Researcher: The target is a GNAT family acetyltransferase from Gammaproteobacteria.

Target sequence: MNISITSATLNDVIAITALTHELGYAANETKTQEWLTYILNSATHAVLIAVSGEALCGWIVVEKRISLEAGFKAEITGLVVSTQHRRAGVGNKLVQAAQVWATDLGLTRLAVHSNTTRDASHSFYQSLGFALKKTSHNYEKTI

Starting minibinder sequence: QTFNLDRLPNVYILEDGKLRPYDEPLPDEVKERIRKRLEELAKKYGEDFRKNEDATIYYLPPLASDPDNDYWYLIVRVGGGAIIFRLTVPR

Folding the sequences together gives this model.
Amino acid sequence: MNISITSATLNDVIAITALTHELGYAANETKTQEWLTYILNSATHAVLIAVSGEALCGWIVVEKRISLEAGFKAEITGLVVSTQHRRAGVGNKLVQAAQVWATDLGLTRLAVHSNTTRDASHSFYQSLGFALKKTSHNYEKTI
Amino acid sequence: QTFNLDRLPNVYILEDGKLRPYDEPLPDEVKERIRKRLEELAKKYGEDFRKNEDATIYYLPPLASDPDNDYWYLIVRVGGGAIIFRLTVPR
């Protein structure tokens, strides 16, 4: 199975929505198009898709982040792989492409937050050389 | 397995950020490409392959950034997941 990684465009909105929904997130085509439009116009984001021929296999979003206490880093904010294309290296290729994007921007750190209850995600990122740095709580307030 | 592509219940158009039913006949080129993909999947998955109602088709009219192509999507539920194809059709 030959997998290639390309930059997403608005022509990918249906595939991105379908992949996101397959994994249980609340997604619809209208909102996905709105959000993808914002991300594609951002100099600090990349949206990459994995394809095999005409088949759409996954997507990744990576962002250049800045904090006053630690400086710049790249952060993976979303990674989705089709259940029909698991065990084909799609996730690995997506993360590798995000790393290339980050390196091309002069960044030296690539971070991701993984849900503590998803053991497969921990094993996956550790196999790619990510080290566990910390566990933290996520707080949200409706305003 | 022969699919009646003119009577699929799940055909949509995404236009101006809005999803609506697509009530027109599929173009002949699009029907042929979709039929070939469905036949390939039926051969691969055999008895697990579902009928037409497991397939959804989307039409994306040309965007300003790519005005020379129509994009058609075929999404097929099979084996507990989905396979997503993007068919690029030059105008």

Modeller: All structures and binding effects here are inferred by computation rather than observed.

Researcher: What do the binder edits L60M and Y73I do?

Modeller: Predicted binding is essentially unchanged, so the starting design remains the baseline. Met60 lies against target Asn11 and Ile14, as the leucine does. Ile73 still touches Ile14 but gives up the tyrosine's contact with target Ala15 and its hydrogen bond to the Asn11 backbone, which suggests that this bond is dispensable.

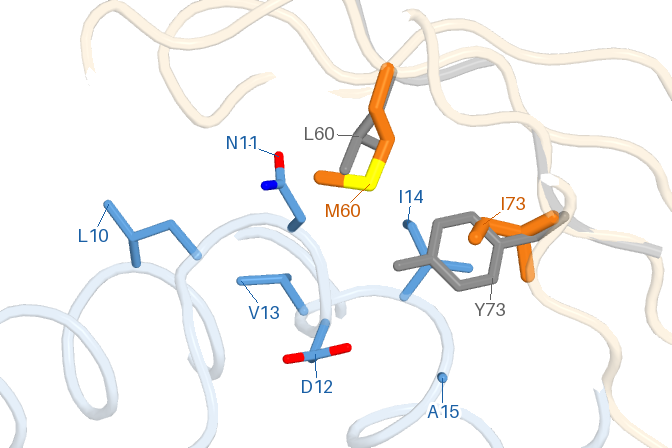
L60M and Y73I near target Asn11, Ile14 and Ala15, with old side chains gray, new ones orange and target residues blue. The close-ups each come from a single predicted structure, whose polar contacts are dashed; a bond that most other predictions lack is treated as absent in the text.

Researcher: What about S65N with I83H?

Modeller: Predicted binding is improved, and this mutant becomes the baseline. In a binder loop, Ser65 has no stable partner, whereas the longer Asn65 hydrogen-bonds to target Asn11. On the fifth strand, His83 keeps the isoleucine's contact with target Gln84 and adds a hydrogen bond to it. Pairing these amides with polar side chains may outweigh the backbone bonds lost to target Ser82 and Gln84, though neither edit can be credited alone.

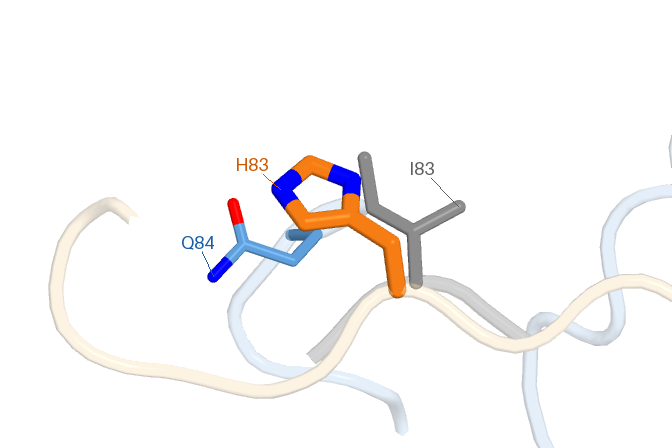
I83H beside target Gln84.

Researcher: How does the mutant with Y45G, Y58N and I75L fare?

Modeller: The calculation strongly disfavors it and finds no reliable bound arrangement. In the baseline, binder Tyr45 hydrogen-bonds to target Gln84, Tyr58 touches target Ile14 and bonds to Glu29, and Ile75 grazes target Ile14 and Ala18. Removing the aromatic rings and putting glycine in a helix could undermine both interface and fold.

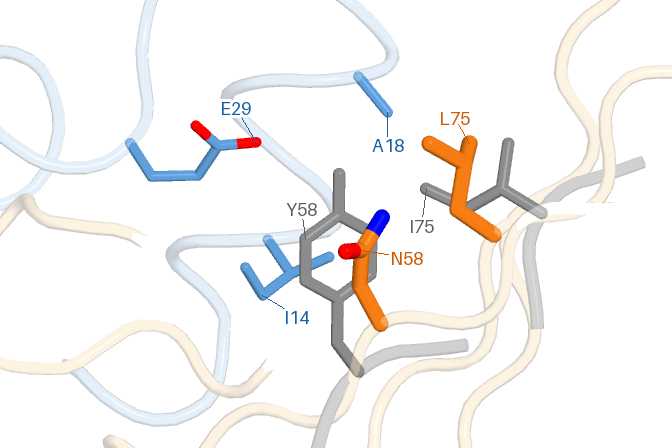
Y58N and I75L laid onto the baseline pose, near target Ile14, Ala18 and Glu29.

Researcher: And L14Y together with R37H?

Modeller: The predicted effect is positive, and both edits enter the baseline. On the binder's first strand, Leu14 touches target Val13 and Ile14. Tyr14 keeps those contacts and extends to target Glu29 and Gln33, hydrogen-bonding to Gln33 and the Glu29 backbone. In the binder's helix, His37 replaces a salt bridge to target Glu54 with a hydrogen bond. Glu29 also gains contact with binder Leu19 while losing its bond to Tyr58. The wider reach of Tyr14 is a plausible source of the gain.

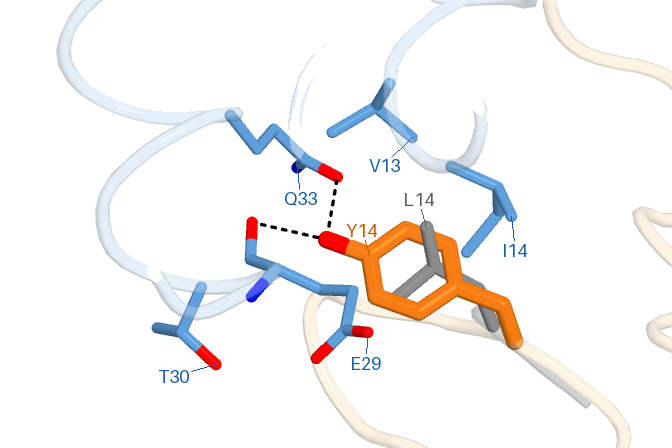
L14Y among target Val13, Ile14, Glu29 and Gln33.

Researcher: What happens with L19W and F85E?

Modeller: Predicted binding is greatly reduced. Binder Trp19 keeps contact with target Glu29 and reaches Ile14, but binder Tyr14 loses its hold on Val13, Ile14 and the Glu29 backbone, as though crowded out. Binder Glu85 still touches target Ala55, but puts a negative charge near the acidic Glu54. Either change could be responsible.

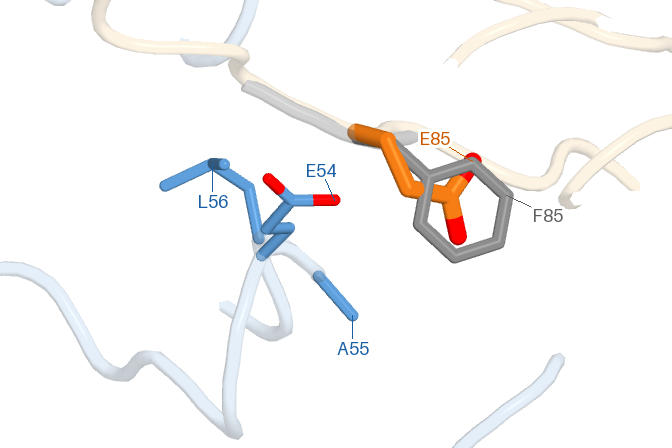
F85E beside target Glu54, Ala55 and Leu56.

Researcher: How about H37Q, N65D and F85V?

Modeller: The predicted effect is strongly negative. Gln37 preserves the hydrogen bond to target Glu54. Asp65 loses the bond to target Asn11, although binder Tyr71 picks one up, and Val85 touches target Glu54 instead of Ala55. The cost may come from adding an acid to the loop or removing the ring at position 85.

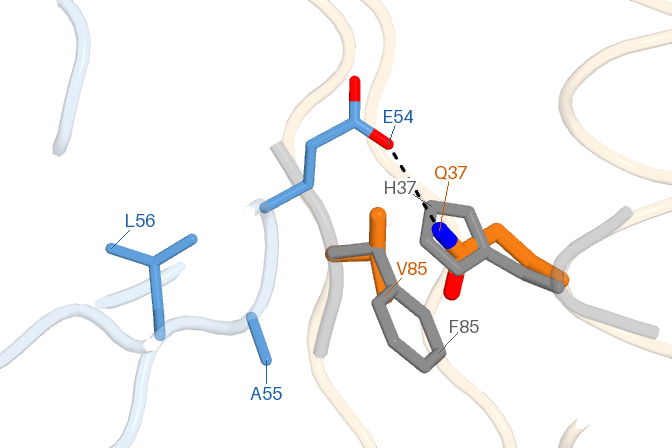
F85V and H37Q near target Glu54, Ala55 and Leu56.

Researcher: What comes of L19H, G80L and I84L?

Modeller: This mutant is disfavored by the calculation. Binder Ile84 sits in a hydrophobic patch formed by target Ala15, Ala18, Leu19 and Leu56. Leu84 retains the backbone hydrogen bond to Leu56 but no longer nestles against that residue, so isoleucine's branching may fit better. Binder His19 hydrogen-bonds to target Glu29, while Leu80 finds no lasting contact and may strain a loop suited to glycine.

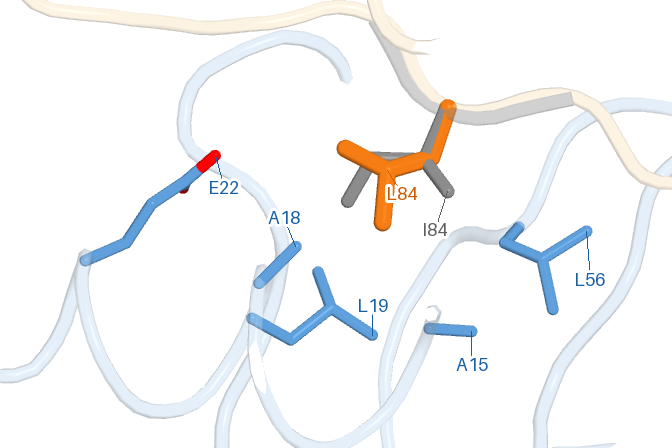
I84L among target Ala15, Ala18, Leu19 and Leu56.

Researcher: What do Q1S, L60I and Y73F do?

Modeller: The calculation favors this mutant, making it the baseline. Binder position 1 has no stable target contact before or after. Ile60 keeps target Ile14 and lets go of Asn11, while Phe73 stays against Ile14 and Ala15 without the tyrosine's bond to the Asn11 backbone. Contacts are only lost, so they don't explain the gain. Perhaps isoleucine suits the strand, or phenylalanine avoids the cost of burying a hydroxyl.

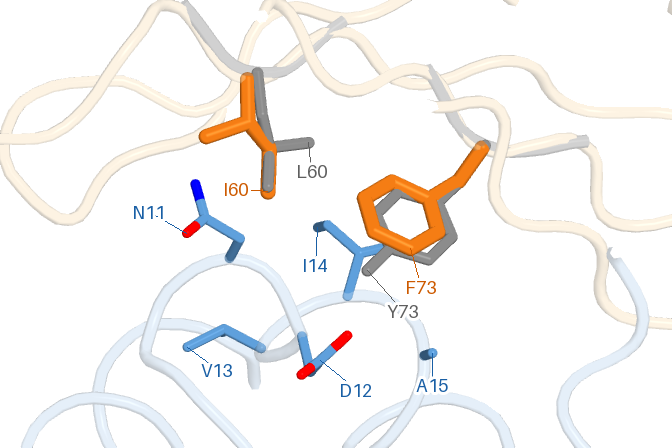
Y73F and L60I near target Asn11, Ile14 and Ala15.

Researcher: And Y58M with Y71L?

Modeller: Predicted binding is sharply reduced. Met58 still touches target Ile14 and Leu71 still touches target Asn11, whose hydrogen bond passes from binder Asn65 to Asp66. These modest shifts hardly account for the drop. The tyrosine rings, on neighboring strands, may support the binder's sheet in a way the replacements cannot.

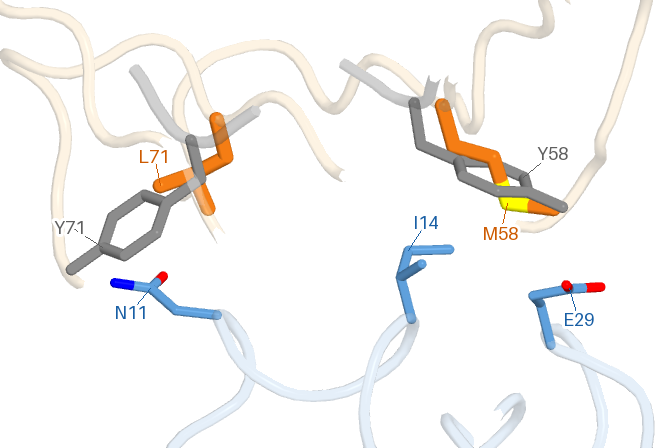
Y58M and Y71L near target Asn11, Ile14 and Glu29.

Researcher: What is the result of I84E and R86K?

Modeller: The pair is heavily disfavored by the calculation. Binder Glu84 keeps its backbone bond to target Leu56 but loses the packing there, and brings a charge into the hydrophobic patch, close to the likewise negative target Glu22. Lys86 preserves the arginine's contacts, including the salt bridge to target Asp12, and bonds to Asn11 in place of binder Asn65. That makes the glutamate the likelier cause.

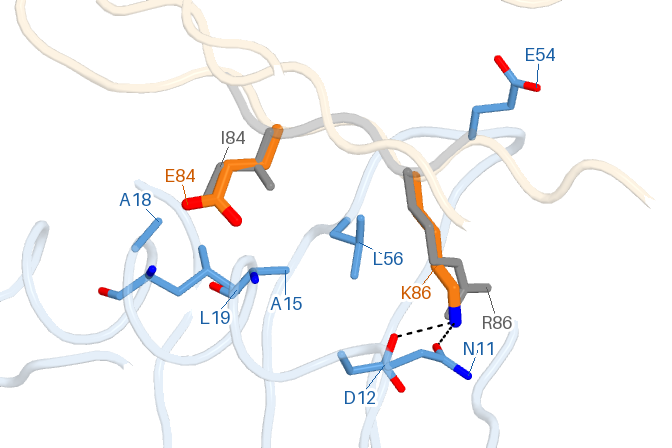
I84E and R86K near target Asp12, Ala18, Leu19 and Leu56.

Researcher: How do G81H and A82K fare?

Modeller: Predicted binding is about the same, and the baseline stays. Where Gly81 only brushes the target, His81 rests against target Thr83 and Gln84 and hydrogen-bonds to both. Lys82 exchanges a backbone bond to target Glu22 for contact with Ala18 and a bond to its backbone. Binder Tyr45 meanwhile loses its bond to Gln84, so gains and losses may cancel.

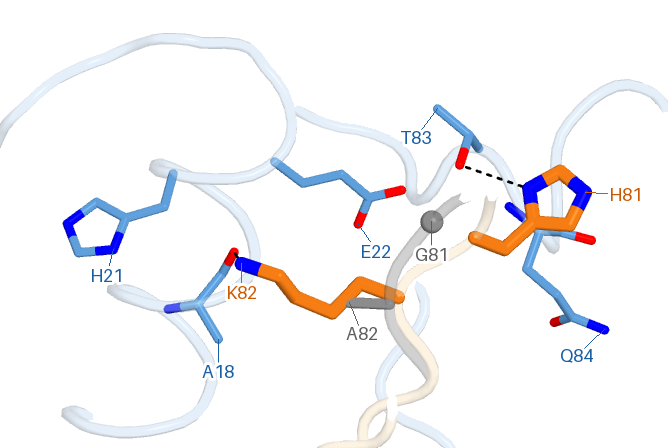
A82K and G81H near target Ala18, Glu22, Thr83 and Gln84.

Researcher: What about G17T and L87K?

Modeller: The predicted effect is large and negative, and the binder docks differently. In the baseline, the backbone of binder Gly17 bonds to target Thr30. Thr17 instead meets target Gln99, Leu128 and Gly129, and Lys87 loses the leucine's faint contact with target Glu54. The loop may need a backbone shape that glycine adopts easily, though that edit is not isolated.

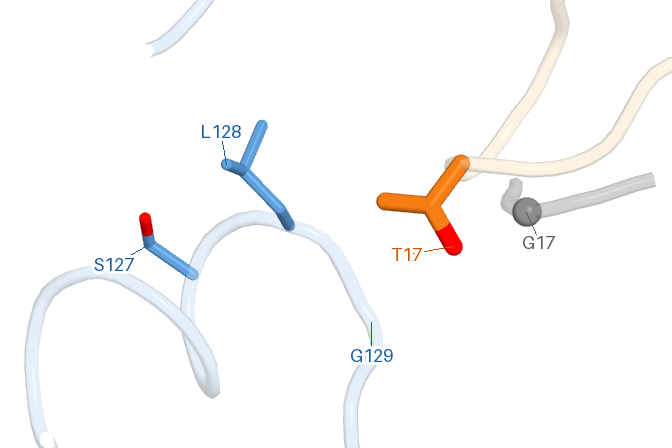
G17T near target Ser127, Leu128 and Gly129, with the baseline binder laid onto the mutant's pose.

Researcher: What happens with Y14L and L87N?

Modeller: Predicted binding is reduced. Leu14 retains target Val13 and Ile14 but loses the packing and hydrogen bonds at Glu29 and Gln33. Binder position 87 only skims target Glu54 with either side chain. This mirrors the earlier L14Y mutant and strengthens the inference that reaching Glu29 and Gln33 matters.

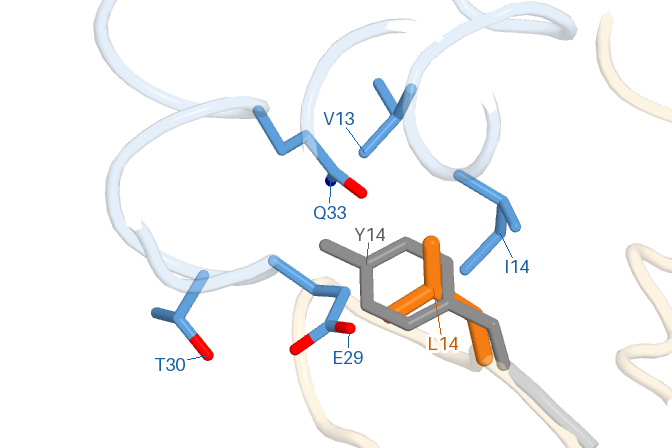
Y14L among target Val13, Ile14, Glu29 and Gln33.

Researcher: And I75E with R86Y?

Modeller: The calculation strongly disfavors them and cannot place the binder with any certainty. Tyrosine cannot reproduce the salt bridge from binder Arg86 to target Asp12. Glu75 puts a charge at a hydrophobic strand position bordering target Ile14 and Ala18. Either could be disruptive, but there are no dependable new contacts to judge from.

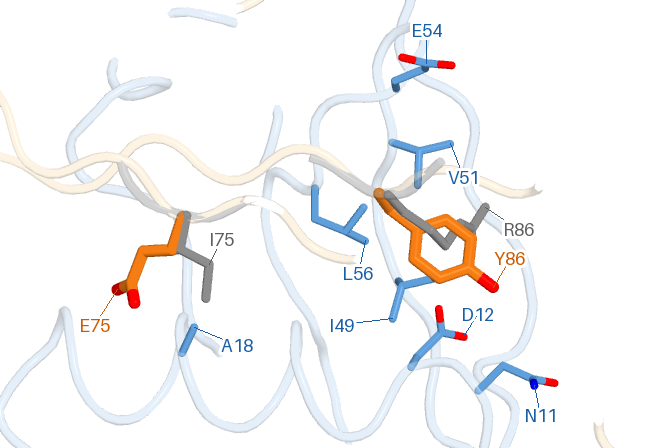
R86Y and I75E laid onto the baseline pose, near target Asp12, Ala18, Glu54 and Leu56.

Researcher: What do F73M, F85A and R86E do?

Modeller: Predicted binding is much reduced, with the binder moving to another surface. Met73 leaves target Ile14 and Ala15 for Ala97 and Val100, Ala85 leaves target Ala55, and Glu86 pairs with target Ile5 and Lys93. At the original site, Glu86 would face target Asp12, so repulsion and the loss of aromatic packing may together drive the move.

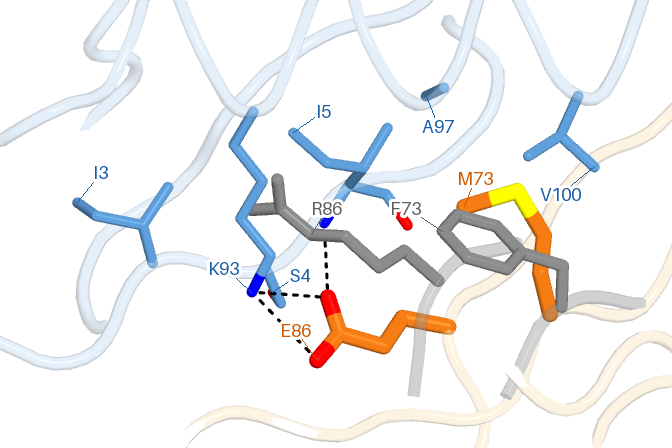
R86E and F73M near target Ile5, Lys93, Ala97 and Val100, with the baseline binder laid onto the mutant's pose.

Researcher: How about Y14W, H37W and Y71F?

Modeller: The predicted effect is negative. Trp14 covers the same target residues as tyrosine and bonds to Gln33, but lacks the bond to the Glu29 backbone. Trp37 keeps a bond to target Glu54 and adds packing, and Phe71 still touches target Asn11. Binder Phe73 loses target Ile14, hinting that the extra bulk shifts the fit.

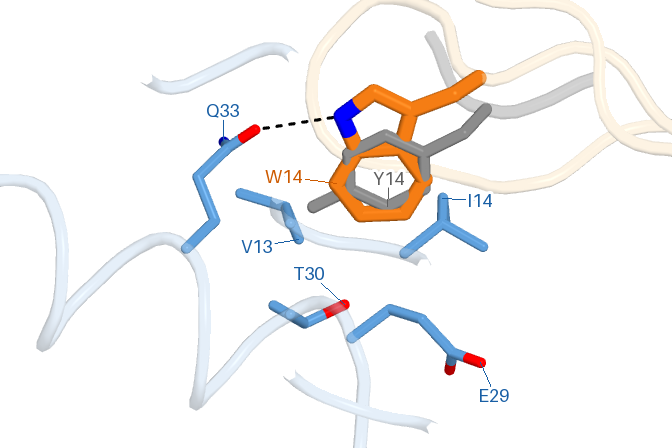
Y14W among target Val13, Ile14, Glu29 and Gln33.

Researcher: What comes of R33E and H83Q?

Modeller: They are disfavored by the calculation. In the binder's helix, Arg33 forms a salt bridge with target Glu54, whereas Glu33 sets a like charge beside it. Binder Gln83 touches target Gln84 without the histidine's hydrogen bond, although the backbone of binder Val78 gains one. Repulsion is a likely contributor, but both edits may matter.

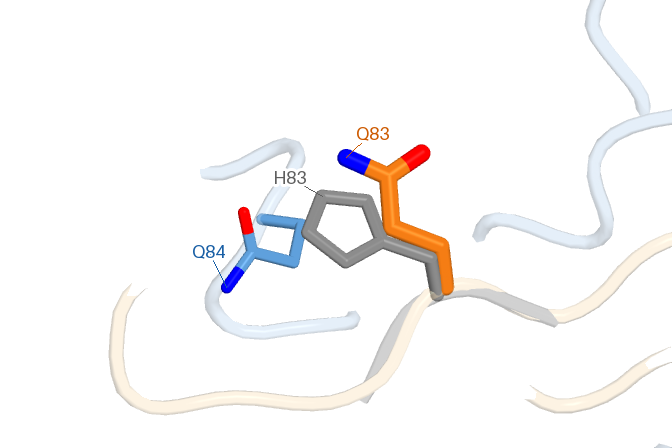
H83Q beside target Gln84.

Researcher: And Y45L with Y71S?

Modeller: Predicted binding is greatly reduced. Leu45 cannot make the tyrosine's hydrogen bond to target Gln84, and Ser71 replaces ring packing against target Asn11 with a hydrogen bond. New contacts elsewhere apparently do not compensate. As with earlier nonaromatic replacements at these positions, the missing rings may be the problem.

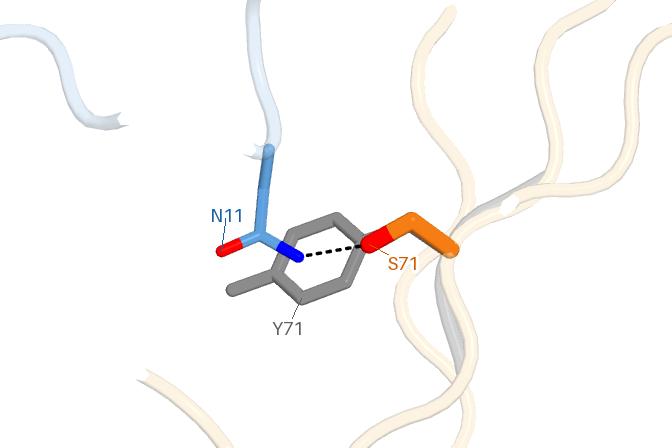
Y71S beside target Asn11.

Researcher: What happens with Y14F, E40A and A82L?

Modeller: The predicted effect is roughly neutral, so the baseline stands. Phe14 loses the tyrosine's hydrogen bonds but keeps its packing and adds target Thr30. Binder position 40 has no stable target partner either way. Leu82 adds contact with target Ala18 and Glu22 and a backbone bond to target Ser82. The ring at position 14 may matter more than its hydroxyl, or Leu82 may offset a loss.

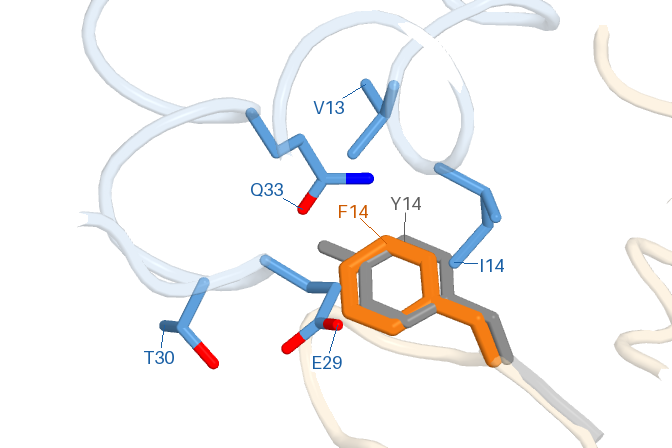
Y14F among target Val13, Ile14, Glu29, Thr30 and Gln33.

Researcher: Which design is best overall?

Modeller: It is the baseline carrying Q1S, L14Y, R37H, L60I, S65N, Y73F and I83H. Its predicted binding is greatly improved over the start, and its interface is modelled with confidence.

Final sequence: STFNLDRLPNVYIYEDGKLRPYDEPLPDEVKERIRKHLEELAKKYGEDFRKNEDATIYYIPPLANDPDNDYWFLIVRVGGGAHIFRLTVPR

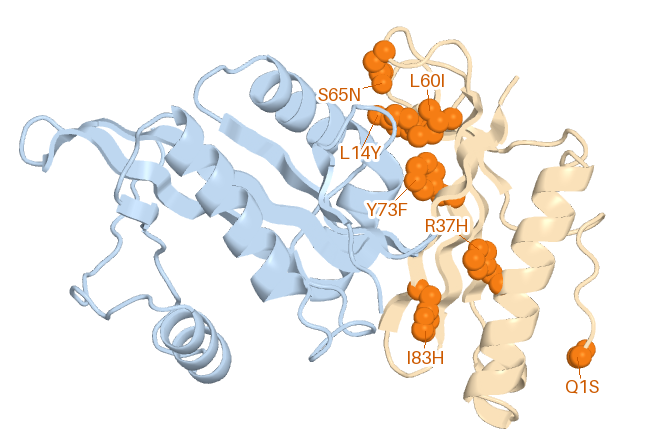
The whole final complex, with the target pale blue, the binder pale orange and side chains that differ from the start as orange spheres.

Researcher: What does this target want from a binder?

Modeller: Because the edits come in groups, preferences at single positions are inferences. The predictions favor a hydrophobic center, with binder Tyr58, Ile60 and Phe73 around target Ile14, and binder Ile84 against target Ala15, Ala18, Leu19 and Leu56. The binder's fifth strand pairs its backbone with target Glu54 and Leu56 and places Phe85 against Ala55. Binder position 14 suits tyrosine, or perhaps phenylalanine, reaching target Glu29 and Gln33.

Around that center, the predictions favor complementary polar groups: positive side chains at binder positions 33 and 86 for target Glu54 and Asp12, and hydrogen bonds from binder His37 to Glu54, Asn65 to Asn11, and Tyr45 and His83 to Gln84. They disfavor mutants with acids at binder positions 33, 65, 75 or 84 to 86, tryptophan at 14 or 19, threonine in place of Gly17, or nonaromatic residues at 45, 58, 71 or 85.